The target is a bacterial transcriptional regulator of the Rrf2 family. Its binding site is a largely hydrophobic surface formed by helices and their adjoining loops.

Target sequence: MRGSVIKRDTDYALWSLAYMADFPKGQVFGLGSLGRKRQVSTLFLRKIFQKLAKKKIVISHRGRYGGFSLAHLAKDVSIRSIVEAVQGPIVFNRCLTGKYQCPKERTCVLKKCFAKMQSSFVNQLSQFTLASLQGERVA

Starting minibinder, 67 residues: SFDEELFRELLENMSKEQLEEMREMFRLIMLLAKRAGSDILSPEFREMYRFFERYFRENFGDDDDDG

Predicted starting complex, target first:
Amino acid sequence: MRGSVIKRDTDYALWSLAYMADFPKGQVFGLGSLGRKRQVSTLFLRKIFQKLAKKKIVISHRGRYGGFSLAHLAKDVSIRSIVEAVQGPIVFNRCLTGKYQCPKERTCVLKKCFAKMQSSFVNQLSQFTLASLQGERVA
Amino acid sequence: SFDEELFRELLENMSKEQLEEMREMFRLIMLLAKRAGSDILSPEFREMYRFFERYFRENFGDDDDDG
């Protein structure tokens, strides 16, 4: 079974950042080395890391030893911020069946349920940090 | 508490693409919980996830419904 294209970008972002988080803050990683570890092209990772840099989750470094470093400690980087940096706001904000405008009376209950569900996802994702992915947890 | 009937109605009004996006978000949260300790998840969220996975499987069938 294949994941969706949207989730693929986010999955690679999370994995790459979790890997970087196992090293001291400030360590610079080239996209070539990250690409080899995940078996993915540097072009693909560059697109993702440019989004992460725009949201100040990583710092871009130019020059011979250039690449990217984490901008914050792993415990201070929420998973929510990573997801939103790569794929945009966590809002299932298209109206049901693709309409923006809904009748006020009948669809208001569904819209409120949708908003509650969305809040539940946001709240859960906000409770996890990049440090959560570092865990070598044994259940 | 989790309202299955209202949630079912919500899911029935979503496109397959929206349902797939929701499925991937659920799976991300479950992966995070597995790594960080599953007791972080609320019981209501777990029930929502179980219901959603059943709904998705019953309506789209992961094994044979790749169009």

At the start, binder helix 1 lays L6, F7 and L10 along the target from V109 to M117. Helix 2 gathers M22, M25, F26 and I29 around target F121 and places L32 against target I79, F128 and L133, while helix 3 contributes F45.

All structures are predictions, and each effect reflects a computed rating of the interface, not a measurement. Each design is made from, and compared with, the best one so far, called the reference.

L32P scores below the starting reference. The leucine in binder helix 2 sits among target I79, F128 and L133, whereas the proline design cannot be placed reliably. Proline has less reach and lacks a backbone amide hydrogen, so it may compromise both the packing and the helix.

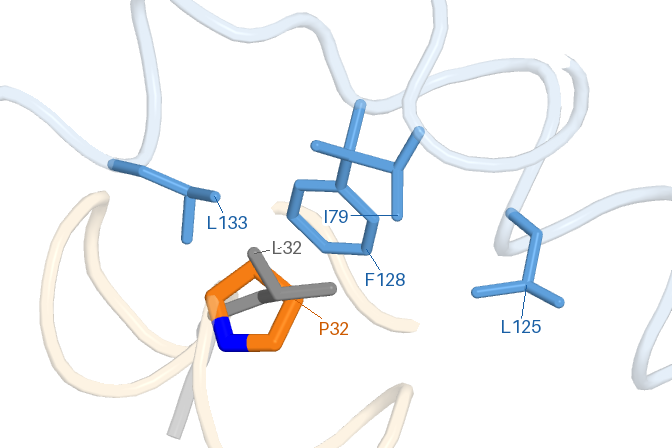
Binder L32P is shown with the old side chain in gray, the new one in orange, and target I79, L125, F128 and L133 in blue. The close-ups each come from a single predicted structure, whose polar contacts are dashed; a bond that most other predictions lack is treated as absent in the text.

F45M scores above the reference and is carried forward. In binder helix 3, phenylalanine touches target F121 and Q124, while methionine touches S120 and F121. The preceding binder loop also engages target Q124, through backbone hydrogen bonds from I40 and S42 and packing by L41, although binder R35 loses its packing against target L133. A slimmer, flexible side chain may let that loop settle closer.

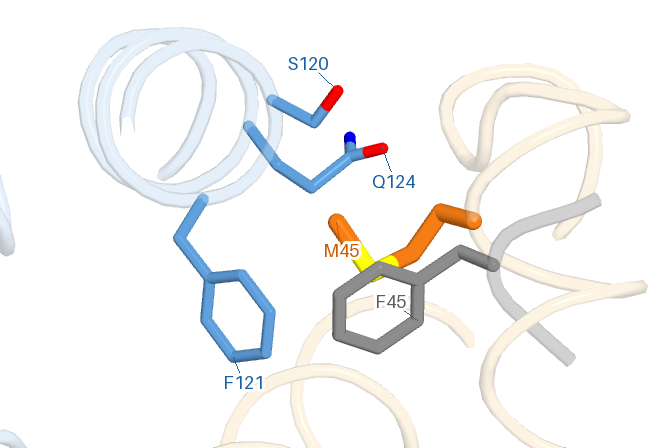
Binder F45M is shown beside target S120, F121 and Q124.

With L10Q and L31I together, the design scores far below the reference. Binder L10 in helix 1 rests against target C113 and F114, and L31 in helix 2 has no consistent partner; the variant's placement is uncertain. A polar amide on a nonpolar patch is a plausible cause, but the two mutations are not separated.

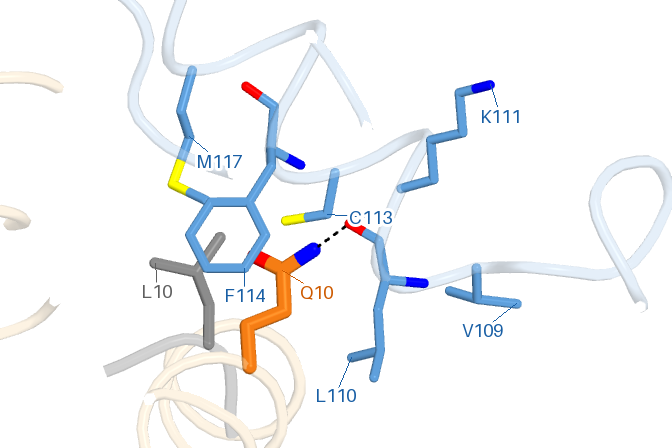
Binder L10Q is shown with nearby target residues including L110, C113, F114 and M117.

The pair L32E and E44H scores far below the reference. Binder L32 occupies the hydrophobic patch at target I79, F128 and L133, while E44 in helix 3 only grazes target K116 and S120. No dependable arrangement emerges for the variant. Burying a carboxylate at position 32 would probably be costly, though E44H may contribute.

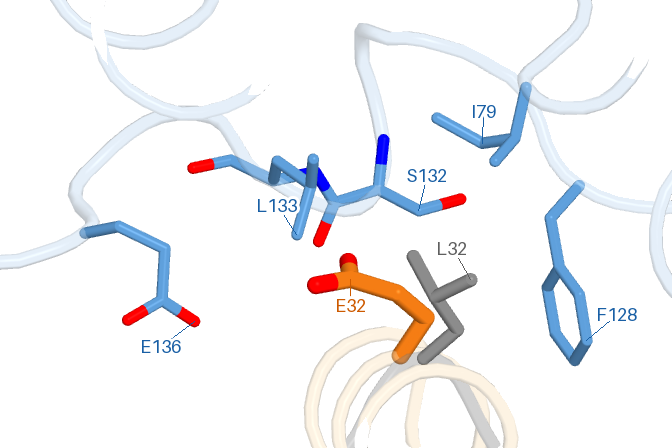
Binder L32E, overlaid on the earlier design's pose, is shown near target I79, F128, S132, L133 and E136.

E17D scores about level with the reference and is not kept. Glutamate in binder helix 2 forms a salt bridge with target R2, which the shorter aspartate does not maintain. Elsewhere, binder M25 loses contact with target V5, I6 and L125, while binder E24 gains target K7 and binder M45 gains target Q124. Either these shifts balance or the bridge matters little.

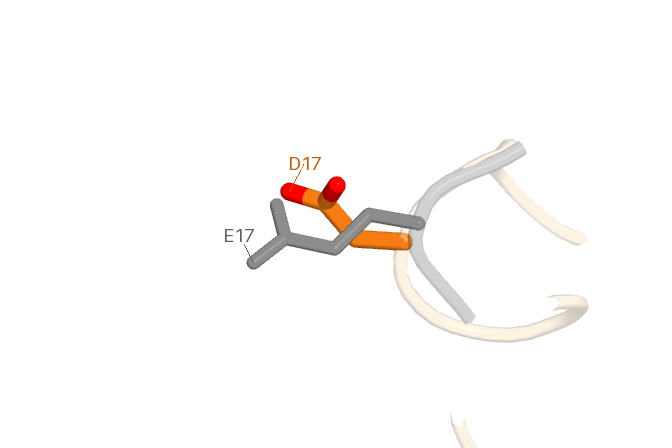
Binder E17D is shown with the old binder overlaid on the new pose and no target residue close enough to draw.

E17H also leaves the score essentially unchanged, so the reference stands. Histidine gives up the bridge to target R2 and finds no lasting partner. Taken with E17D, this suggests that the bridge is dispensable.

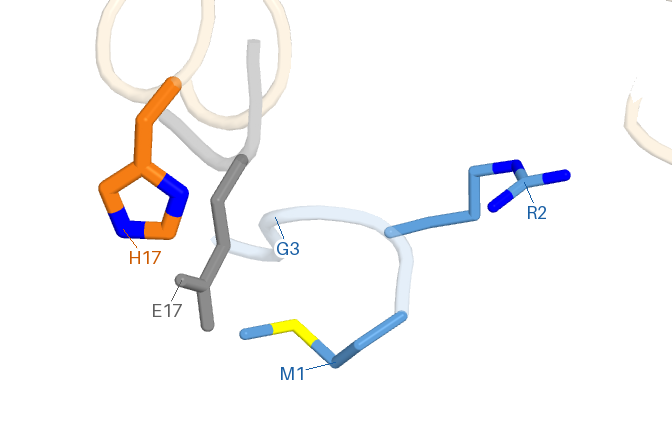
Binder E17H is shown near target M1, R2 and G3.

The F26M design scores below the reference. Phenylalanine in binder helix 2 lies against target F121, and the methionine variant is too uncertainly placed to assign contacts. This reference may rely on the ring to steady the packing around F121.

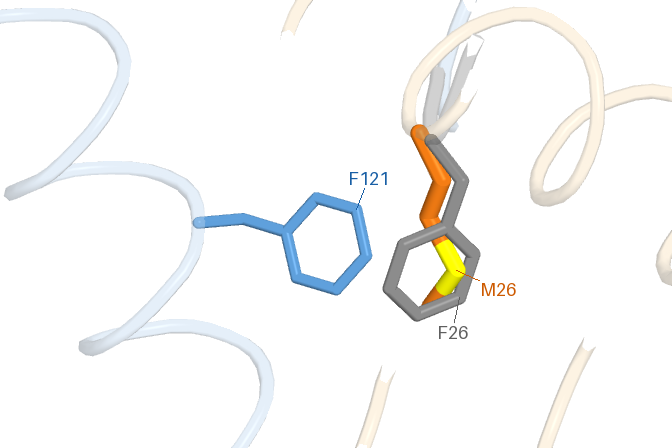
Binder F26M, overlaid on the earlier design's pose, is shown with target F121.

F26R likewise scores below the reference. The ring that meets target F121 gives way to a long, charged side chain, and the complex is no longer predicted reliably. Arginine is probably a poor match for these nonpolar surroundings.

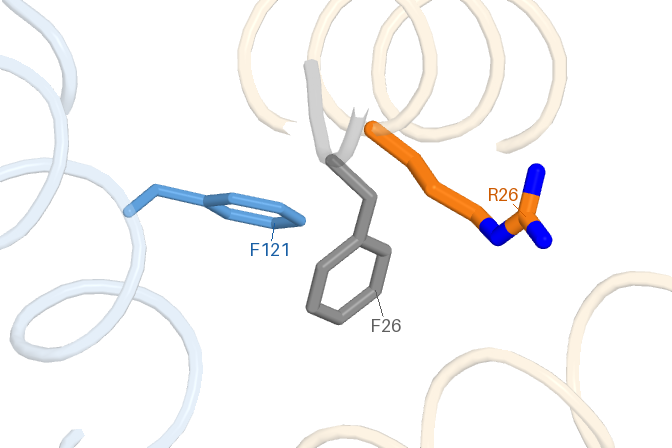
Binder F26R is shown next to target F121.

L10A scores far above the reference and joins F45M in the new one. Leucine touches target C113 and F114, whereas alanine retains only F114. Binder M25 shifts from target V5 and I6 to V83, and the bridge from binder E17 to target R2 disappears. These contacts do not readily explain so large a gain. Alanine is small, nonpolar and favorable in helices, so it may let helix 1 seat better without introducing glutamine's polarity.

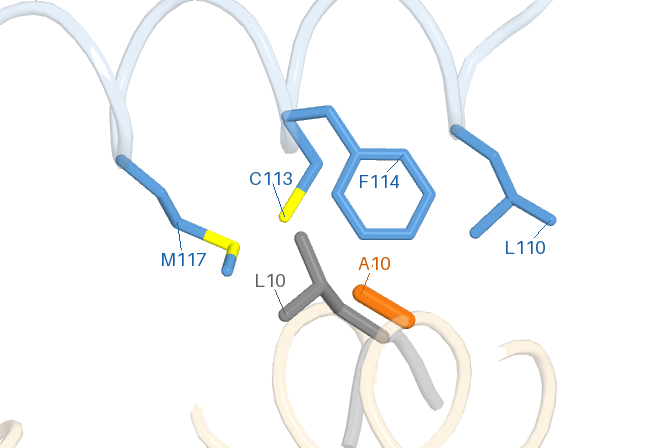
Binder L10A is shown with target L110, C113, F114 and M117.

With L31R, the score stays about the same, and leucine is retained. Arginine gives this previously unengaged helix 2 position a salt bridge with target D11. An exposed ion pair competes with water, which may be why it adds so little.

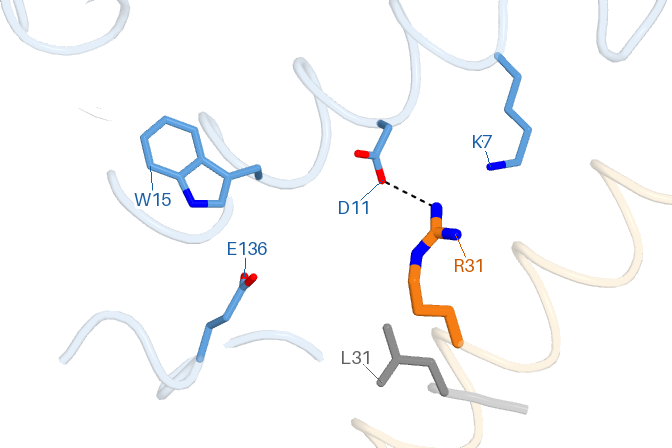
Binder L31R is shown near target K7, D11, W15 and E136.

L32P, now made alongside L10A and F45M, scores far below the reference. Leucine still fills the patch at target I79, F128 and L133, and proline again leaves the binder without a trustworthy placement. The gains elsewhere apparently cannot offset a disturbance to this part of helix 2.

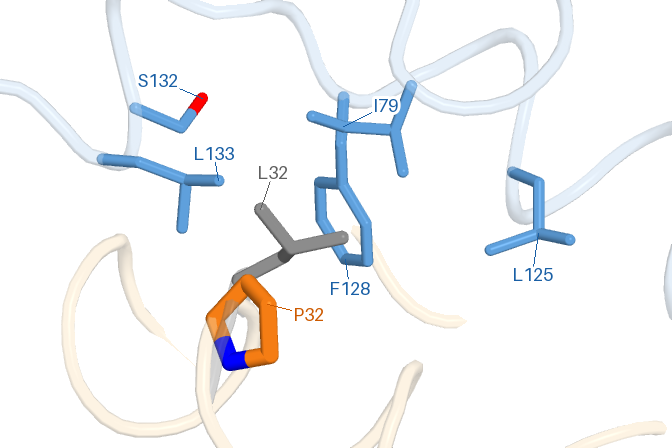
Binder L32P is shown among target I79, L125, F128, S132 and L133.

I29V scores on a par with the reference and is not adopted. Both side chains reach from binder helix 2 to target F121, Q124 and L125. Valine preserves the branched, nonpolar character, so isoleucine's extra carbon seems unnecessary.

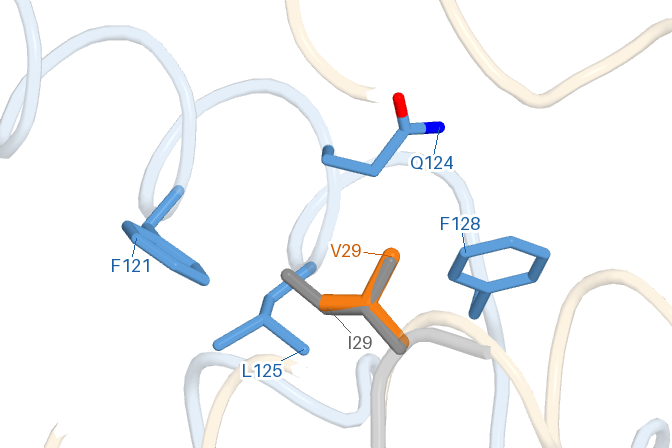
Binder I29V is shown with target F121, Q124, L125 and F128.

E21D makes no appreciable difference to the score, and the reference is unchanged. Glutamate in binder helix 2 only brushes target S4, and aspartate has no persistent contact. Neither acid appears to contribute much here.

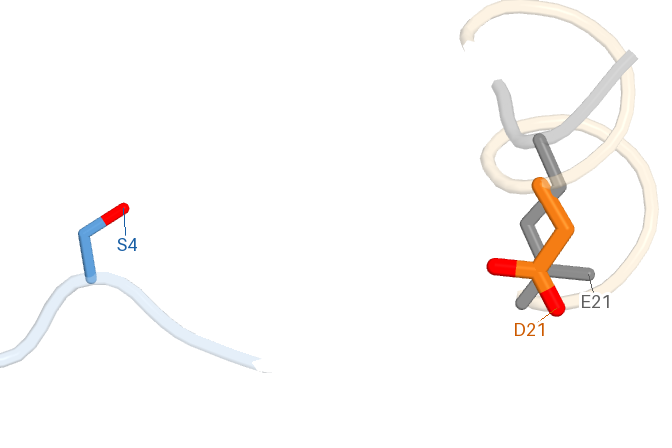
Binder E21D is shown beside target S4.

Combining E21Y and M25L gives a design that scores above the reference, and both are carried forward. In binder helix 2, Y21 replaces a glancing contact at target S4 with packing against I6 and F92. Position 25 trades target V83 for F92 while keeping F121, and binder M22 gains contact with F121 too. The aromatic ring and leucine plausibly extend the hydrophobic interface onto the target's F92 loop, but neither mutation can be credited alone.

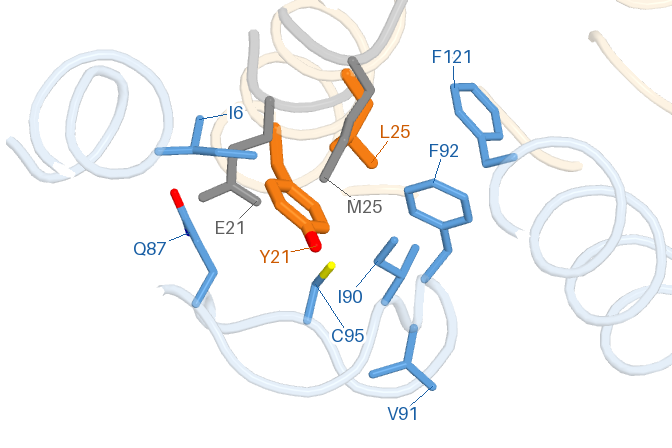
Binder E21Y and M25L are shown with target residues including I6, I90, F92 and F121.

L32P, made with Y21 and L25 present, scores below the reference. This time proline has a defined position against target F128, S132 and L133, but it misses leucine's contact with I79. Binder E24, L28 and R35 lose packing against target I6, L125 and L133, respectively. New salt bridges, from binder R27 to target D11 and from binder R35 to target E136, apparently do not compensate for the poorer fit along helix 2.

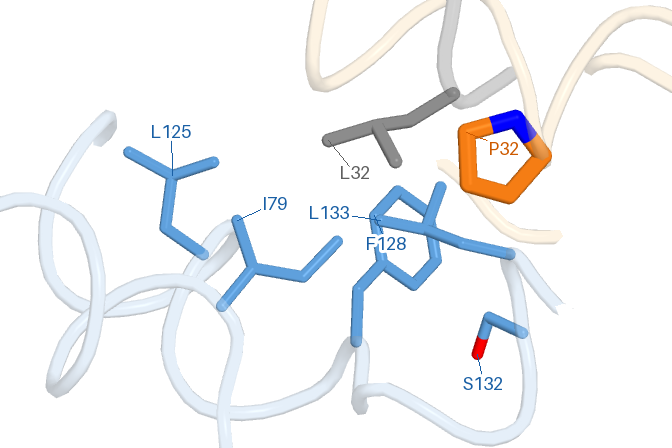
Binder L32P is shown against target I79, L125, F128, S132 and L133.

F26M on this reference scores about level and is not kept. Methionine takes over the ring's contact with target F121, while binder F7 gains target C113 and binder M48 gains target F121. Since the same mutation scores below an earlier reference, the intervening mutations may have made the interface less dependent on the ring.

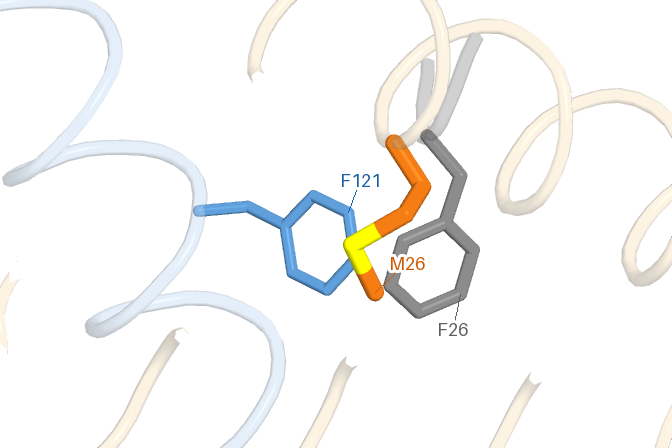
Binder F26M is shown alongside target F121.

The best design carries L10A, E21Y, M25L and F45M. It scores far above the start, and its interface is predicted with confidence.

Final sequence: SFDEELFREALENMSKEQLEYMRELFRLIMLLAKRAGSDILSPEMREMYRFFERYFRENFGDDDDDG

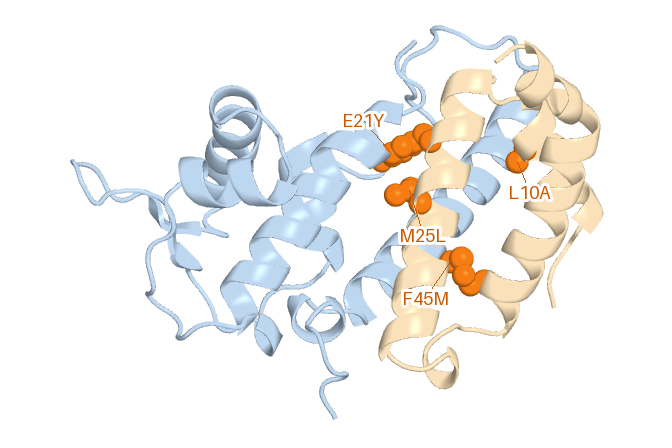
The whole final complex is shown with the target in pale blue, the binder in pale orange, and side chains that differ from the start as orange spheres.

The predictions favor a continuous nonpolar face on binder helix 2. M22, L25, F26 and I29 surround target F121, L28 meets target L14 and L125, and L32 fills the patch at target I79, F128 and L133. Tyrosine at binder position 21 and leucine at 25, tested only as a pair, extend this face to target F92. Position 29 accepts valine, while 26 is safest as phenylalanine, with methionine tolerated only in the later background. On the flanks, the predictions favor a small nonpolar residue at binder position 10, against target F114, and a flexible hydrophobic one at 45, with the preceding loop's backbone hydrogen bonded to target Q124.

They disfavor proline at binder position 32 in every background tried, and arginine at 26. Glutamate at 32 and glutamine at 10 are also suspect, though each appears only with a second mutation. Adding or removing peripheral salt bridges at binder positions 17 and 31 changes little, so predicted binding seems to depend mainly on hydrophobic fit.